# Mutating a minibinder against an ArsR family regulator

The target is an ArsR family transcriptional regulator from Geomicrobium, possibly a single domain of it.

Target sequence: MKEIFVMTTYEQVRAVSDSFRSRMLVNFGTQPLTGQQLAEKLDISRSKIHYHLNELEKNGIIEIVRREEKNGIMQKFYQPVAKSYIVDDKLLDFFGGSDLRSKGSMTNTFRGDQETFEKFMKRVNDDFQNALGEYSTDDPYLSEYVLHVDWYKKDNNS

Starting minibinder: NDMIARNFRLMLSFLIRMGLEEEAEEYASLSFSFLSRDDDEDLDEIDDRFERLLDRVDRRLRRR

Computed backbone of the complex, before any changes:
């Protein structure tokens, strides 16, 4: 099971954004489950469970990891492909109507205390704002580029 | 639960960016009801409303 699965289609996002399928994903636990086992765990009909298992599996959100035949009936054991699911930025940009190549990302890790990190980010922001001041223009014939910078404290608080 | 709330926020952001404001408002309301529910609340109605809303979103995204 991966730590992160990157969703690249609307259908994948839709698959995990349903309240029922979200509950299914949380309730898989650490072992593969059959549709019957999951239905029992959620106290839900088997037919409803099988519909949603198909929706998740066809979009690559869960996978079949084992098959067993019992009394002529195939038993499929499912497992989530990852512990977390995120959306590819290209999907959001594509649907947002950007005509530009919105390609570009950076990942950096800072190790230090919060005060030192905040001083670092202040320097970065100050330099960025100074550079923007040099190129500030209202020319309507120029394209607008958007730079979005996110950061977060990496810890395991729950 | 953190994964669920994150997924809901992703869909909500998507709906807003696609200009589906009415669907986004309903999705936000349903997401809040789901995340703030008591263990005793009937989830069948919430589940049905989610399914119907996502079906409407699908149809709007496929319009010609």
């Amino acid at each position: 099971m991966k730590e992160i699965f990157v969703m690249t289609t609307y259908e994948q996002v839709r698959a995990v954004s349903d309240s029922f399928r979200s509950r299914m994903l949380v309730n898989f636990g650490t072992q593969p489950l059959t549709g019957q086992q999951l239905a029992e765990k959620l106290d839900i009909s088997r037919s409803k469970i099988h519909y949603h298992l198909n929706e998740l599996e066809k979009n690559g959100i869960i996978e079949i990891v084992r098959r067993e035949e019992k009394n002529g009936i195939m038993q499929k054991f499912y497992q989530p492909v990852a512990k977390s699911y995120i959306v590819d930025d290209k999907l959001l940009d594509f649907f947002g109507g950007s005509d530009l190549r919105s390609k570009g990302s950076m990942t950096n890790t800072f190790r230090g205390d919060q005060e030192t990190f905040e001083k670092f980010m202040k320097r970065v922001n100050d330099d960025f704002q100074n550079a923007l001041g040099e190129y500030s223009t209202d020319d309507p014939y120029l394209s607008e580029y958007v730079l979005h910078v996110d950061w977060y404290k990496k810890d395991n608080n729950s | 639960n953190d994964m669920i709330a994150r997924n809901f926020r992703l869909m909500l952001s998507f709906l807003i960016r696609m200009g589906l404001e009415e669907e986004a408002e309903e999705y936000a309301s349903l997401s809040f009801s789901f995340l703030s529910r008591d263990d005793d609340e009937d989830l069948d109605e919430i589940d049905d409303r989610f399914e119907r809303l996502l079906d409407r979103v699908d149809r709007r995204l496929r319009r010609r």

Every structure and binding effect described here was computed, not measured.

Mutant 1. N1->I/L10->N/R17->L/V57->H weakened predicted binding. The mutations lay at the binder's N-terminus and in helices 1 and 3. Neither design had a reliable modelled placement on the target, so contacts could not explain the loss. The starting design was retained.

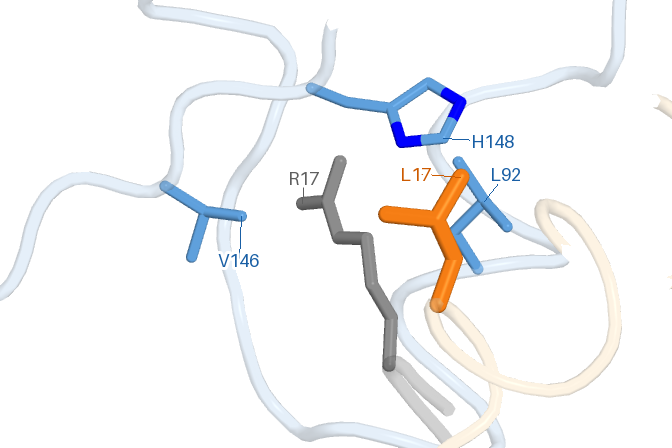
R17->L near target L92, V146 and H148, with the old binder overlaid on the new pose, the old side chain gray, the new one orange and target residues blue. Only one of the repeated predictions is pictured each time, with dashes for its possible hydrogen bonds; a bond that most other predictions lack is treated as absent in the text.

Mutant 2. The N7->L variant, altered in helix 1, was predicted to perform better than the starting design. The binder now had a well-defined placement, with its L7 against target V16. Replacing a polar amide with leucine probably supplied a hydrophobic anchor. L7 was carried forward.

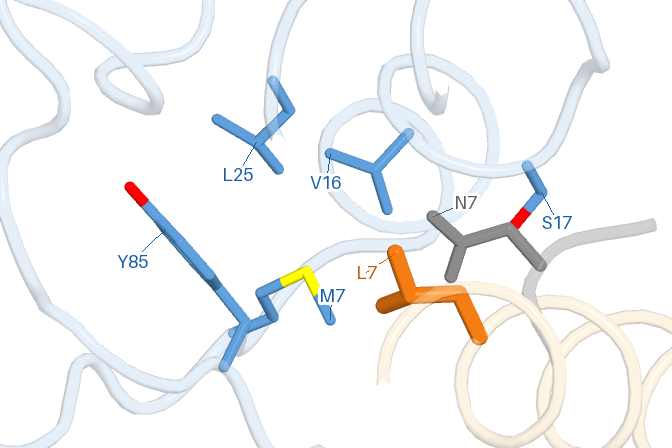
N7->L among target M7, V16, S17, L25 and Y85.

Mutant 3. The predicted affinity conferred by M11->I/D58->N/L61->I/R64->M fell far below that of the best design so far. Binder M11 in helix 1 had touched target V13 and S17. In helix 3, D58 had formed a salt bridge with target R14 and a hydrogen bond to target Y10, against which L61 rested. The terminal R64 had only grazed the target. The mutant had no dependable placement, and no single mutation could be blamed.

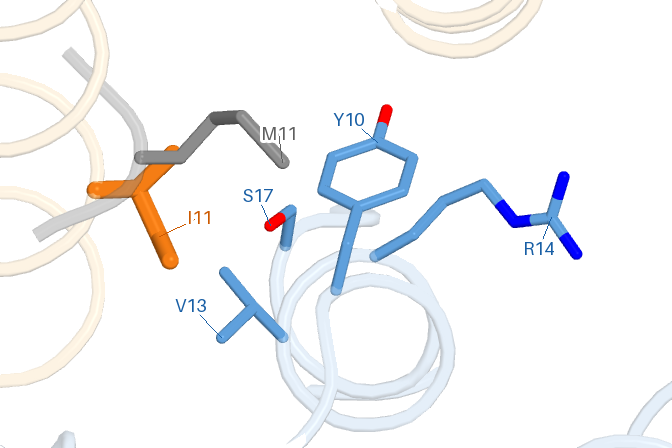
M11->I beside target Y10, V13, R14 and S17.

Mutant 4. The D47->Y variant was predicted to be a weaker binder than the best design so far. In helix 3, the aspartate had hydrogen-bonded to target S19 and formed a salt bridge with target R23. Tyrosine still touched S19 and hydrogen-bonded to R23, but a neutral ring apparently could not replace the charge pairing.

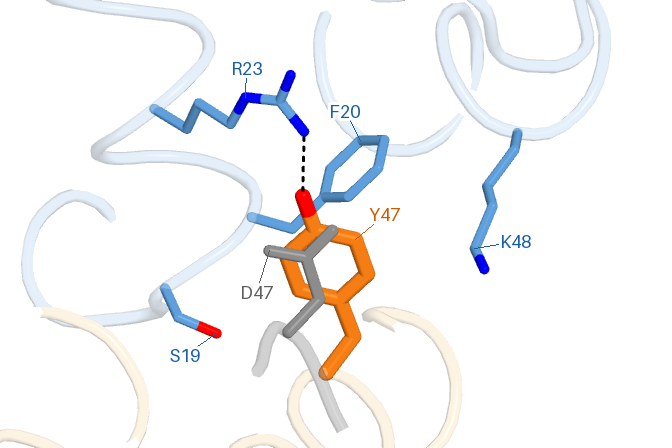
D47->Y near target S19, F20, R23 and K48.

Mutant 5. After F8->R, the modelled interface was much less stable. The phenylalanine in helix 1 had lain against target S17 and D18. Although arginine might have paired with D18, the binder lost its defined placement, suggesting that this position suited a nonpolar side chain.

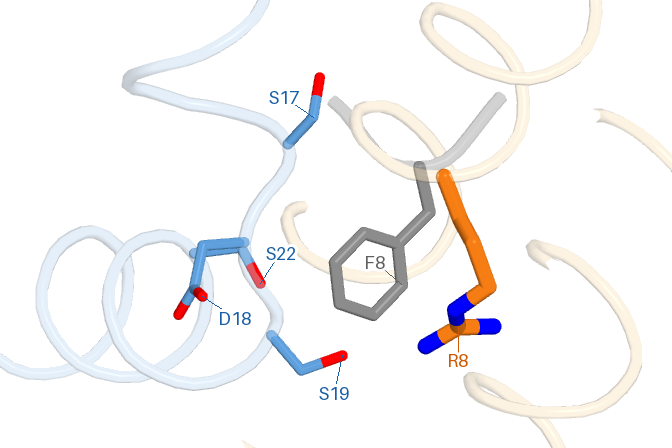
F8->R beside target S17, D18, S19 and S22.

Mutant 6. L10->N greatly strengthened predicted binding. Leucine in helix 1 had simply leaned on target V87. Asparagine preserved that contact and added a hydrogen bond to the backbone of target Y85, probably satisfying an exposed strand edge. N10 was carried forward. The same mutation had been part of mutant 1, a reminder that companion mutations or a different background can hide a benefit.

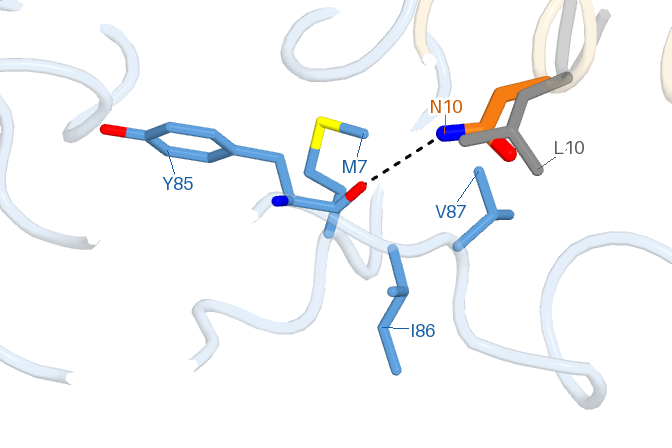
L10->N alongside target M7, Y85, I86 and V87.

Mutant 7. The M3->R/F8->L/S13->R/I16->R variant was predicted to outperform the best design so far. All four sites lay in helix 1. Binder R3 gave up methionine's contacts with target L25 and Y85 but hydrogen-bonded to the backbone of target V26, while binder L7 gained contact with L25 and Y85. L8 stayed against target S17 but no longer reached D18. Positions 13 and 16 had lacked steady contacts, whereas R13 now formed a salt bridge with target D89 and R16 touched target H148. All four mutations were kept, their separate contributions unresolved.

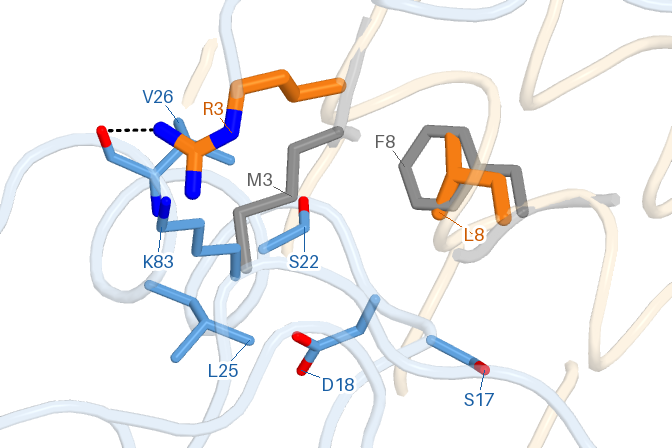
M3->R and F8->L near target S17, D18, S22, L25 and V26, with the old binder overlaid on the new pose.

Mutant 8. The affinity computed for R16->D/L43->N/E51->D/L54->I trailed far behind that of the best design so far. Binder D16 lost the contact with target H148. In helix 3, N43 and I54 still touched target R23 and R14, respectively, but D51 sat near the like-charged target D18, and binder D55 lost its salt bridge to R14. Repulsion and lost contacts may both have contributed.

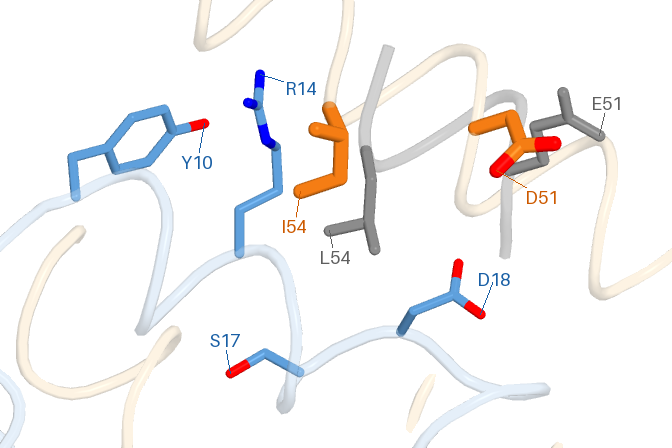
L54->I and E51->D near target Y10, R14, S17 and D18.

Mutant 9. The D47->W variant was predicted to bind far more weakly than the best design so far. Tryptophan reached target Y51 and H52 and hydrogen-bonded to target D18, but gave up the S19 hydrogen bond and R23 salt bridge. Several helix 1 contacts also disappeared. As with tyrosine, aromatic bulk seemed a poor substitute for a small acid.

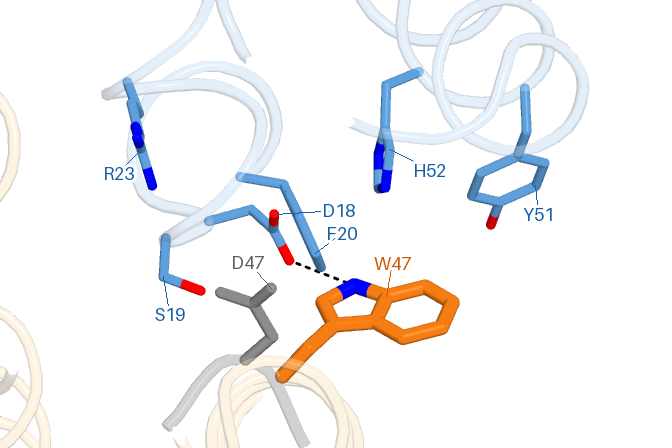
D47->W among target D18, S19, F20, R23, Y51 and H52.

Mutant 10. With R3->H/Y27->R/F34->Y/I46->E, the modelled interface was far less stable, and the binder's position became uncertain. Binder R3 and Y27 had hydrogen-bonded to the backbones of target V26 and S17, respectively. F34, in helix 2 like Y27, had covered target S19 and R23, while I46 in helix 3 had only brushed S19. Any of these mutations could have contributed.

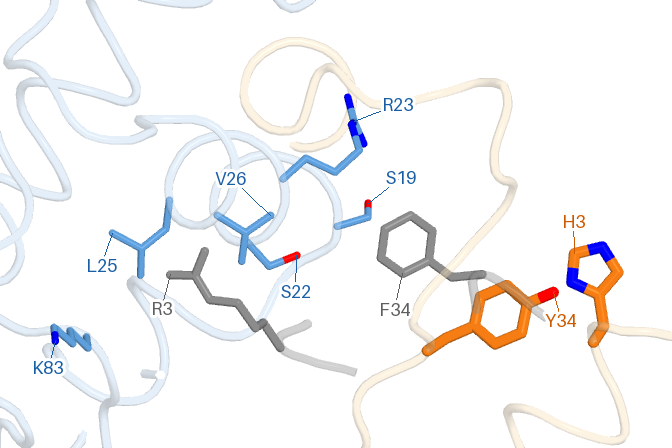
F34->Y and R3->H near target S19, S22, R23, L25 and V26, with the mutant overlaid on the earlier design's pose.

Mutant 11. L7->N sharply weakened predicted binding. Leucine had nestled among target V16, S22, L25 and Y85, and asparagine retained only the V16 contact. Binder R3 also lost its hold on target V26. This reversal of mutant 2 supported the idea of a hydrophobic anchor at position 7.

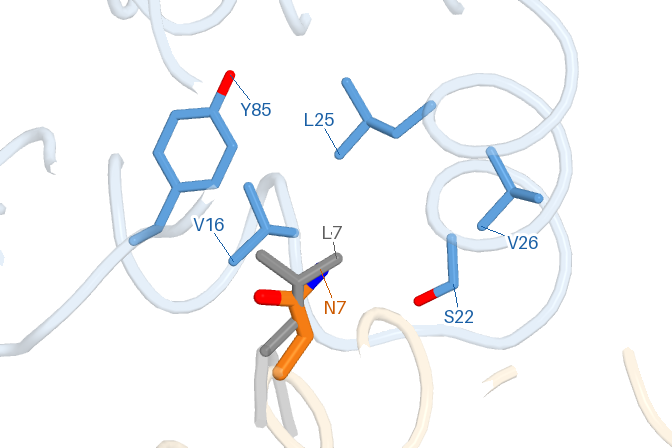
L7->N among target V16, S22, L25, V26 and Y85.

Mutant 12. The N10->D variant was predicted to perform worse than the best design so far. In that design, asparagine hydrogen-bonded to the backbones of both target Y85 and V87. Aspartate still touched V87 but made neither bond, and binder R13 lost its salt bridge. The two side chains are similar in shape, so asparagine's ability to donate hydrogen bonds probably mattered.

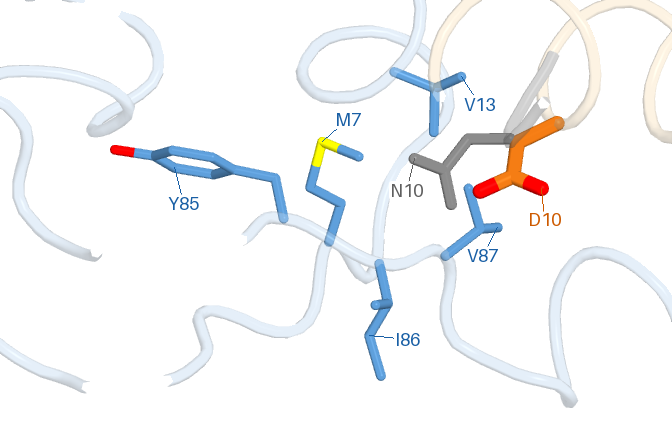
N10->D near target M7, V13, Y85, I86 and V87.

Mutant 13. The predicted affinity conferred by R9->M roughly equalled that of the best design so far. This helix 1 arginine had only skimmed target D150, and methionine made no steady contact, so little seemed to be at stake. R9 was retained.

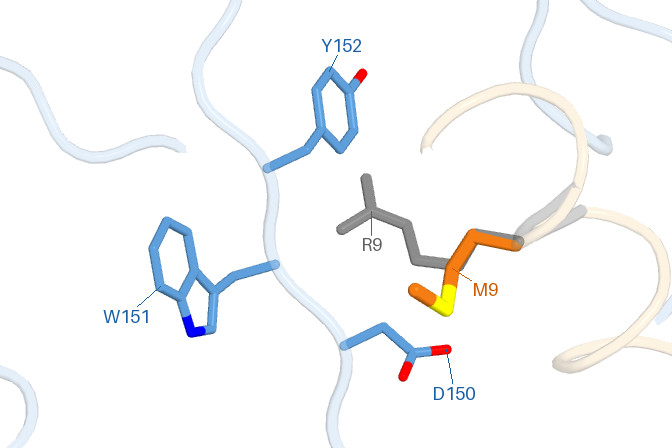
R9->M near target D150, W151 and Y152.

Mutant 14. The L7->W variant was predicted to be a weaker binder than the best design so far. Tryptophan kept leucine's partners and added contact with target V26 and hydrogen bonds to target S17 and Y85. However, binder N10 lost its own bond to the Y85 backbone, and binder I4 left target R23. The larger ring probably gained contacts at its neighbours' expense.

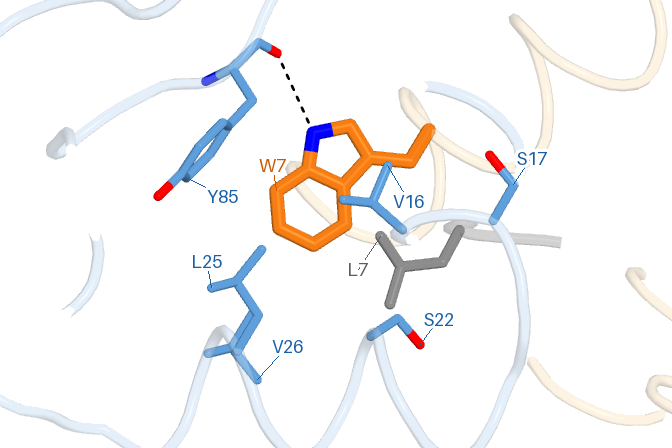
L7->W among target V16, S17, S22, L25, V26 and Y85.

Mutant 15. After R13->Y, the modelled interface was about as stable as before. The salt bridge to target D89 gave way to packing against target L92 and H148. The two interactions may have been of similar value, or neither may have mattered much. R13 stayed.

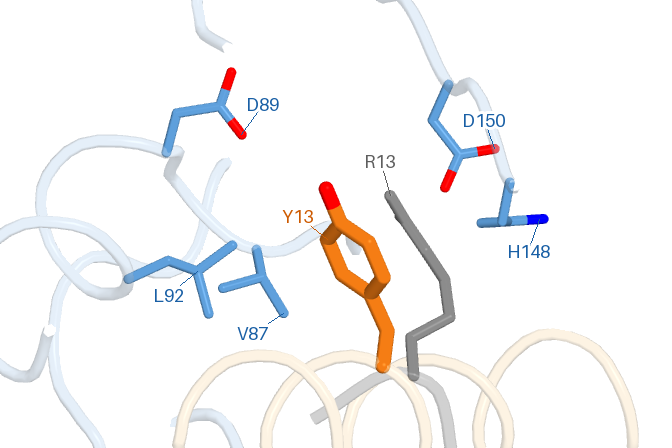
R13->Y near target V87, D89, L92, H148 and D150.

Mutant 16. V57->I left predicted binding essentially unchanged. Both branched side chains in helix 3 rested on target Y10, and the extra carbon found no new partner. V57 was kept.

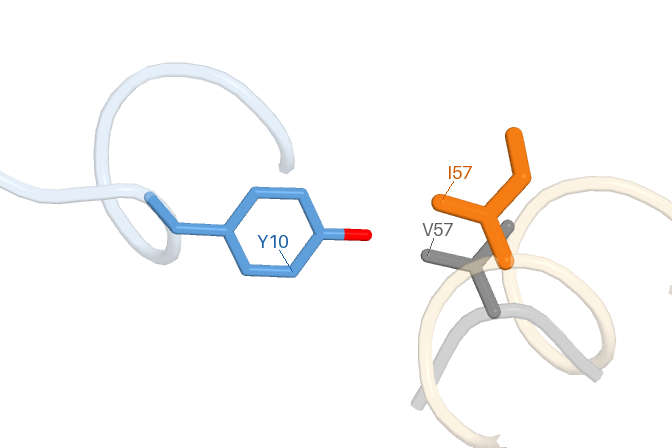
V57->I beside target Y10.

Mutant 17. The R9->G variant was predicted to perform on par with the best design so far. Glycine, like methionine, made no steady target contact, reinforcing the view that this side chain contributed little. The mutation was not adopted.

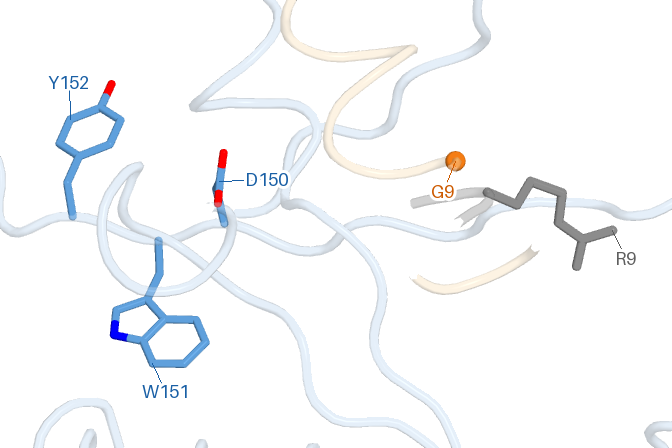
R9->G near target D150, W151 and Y152.

The best design overall was mutant 7, carrying M3->R/N7->L/F8->L/L10->N/S13->R/I16->R. It had a confidently modelled interface and far stronger predicted binding than the starting design.

Final sequence: NDRIARLLRNMLRFLRRMGLEEEAEEYASLSFSFLSRDDDEDLDEIDDRFERLLDRVDRRLRRR

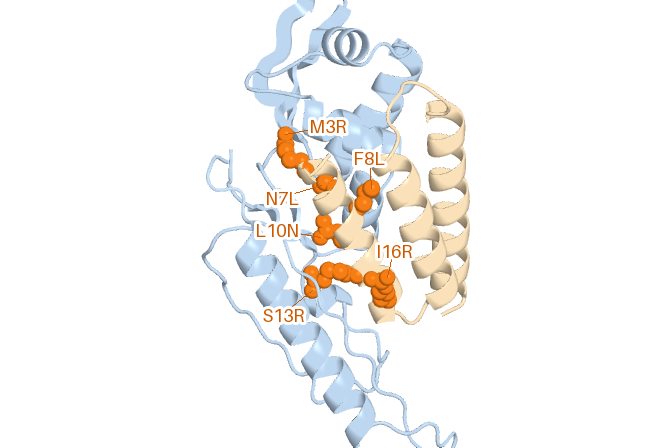
The final complex, with the target pale blue, the binder pale orange and side chains that differ from the start as orange spheres.

Against this target, the predictions most clearly favored three binder features: a medium-sized hydrophobic residue at position 7 among target V16, L25 and Y85, an asparagine at 10 bonding to the backbone of target Y85 and V87, and an aspartate at 47 meeting target S19 and R23. Position 8 appeared to suit a nonpolar residue against target S17. Binder M11, F14, F34 and D58 supplied further packing and a salt bridge to target R14, though none was tested alone. Positions 9, 13 and 57 tolerated the single mutations tried.

The predictions argued against asparagine or a bulky ring at 7, arginine at 8, leucine or an acid at 10, and aromatics at 47. They favored preserving well-matched hydrogen bonds and charge pairs over adding contacts with larger side chains.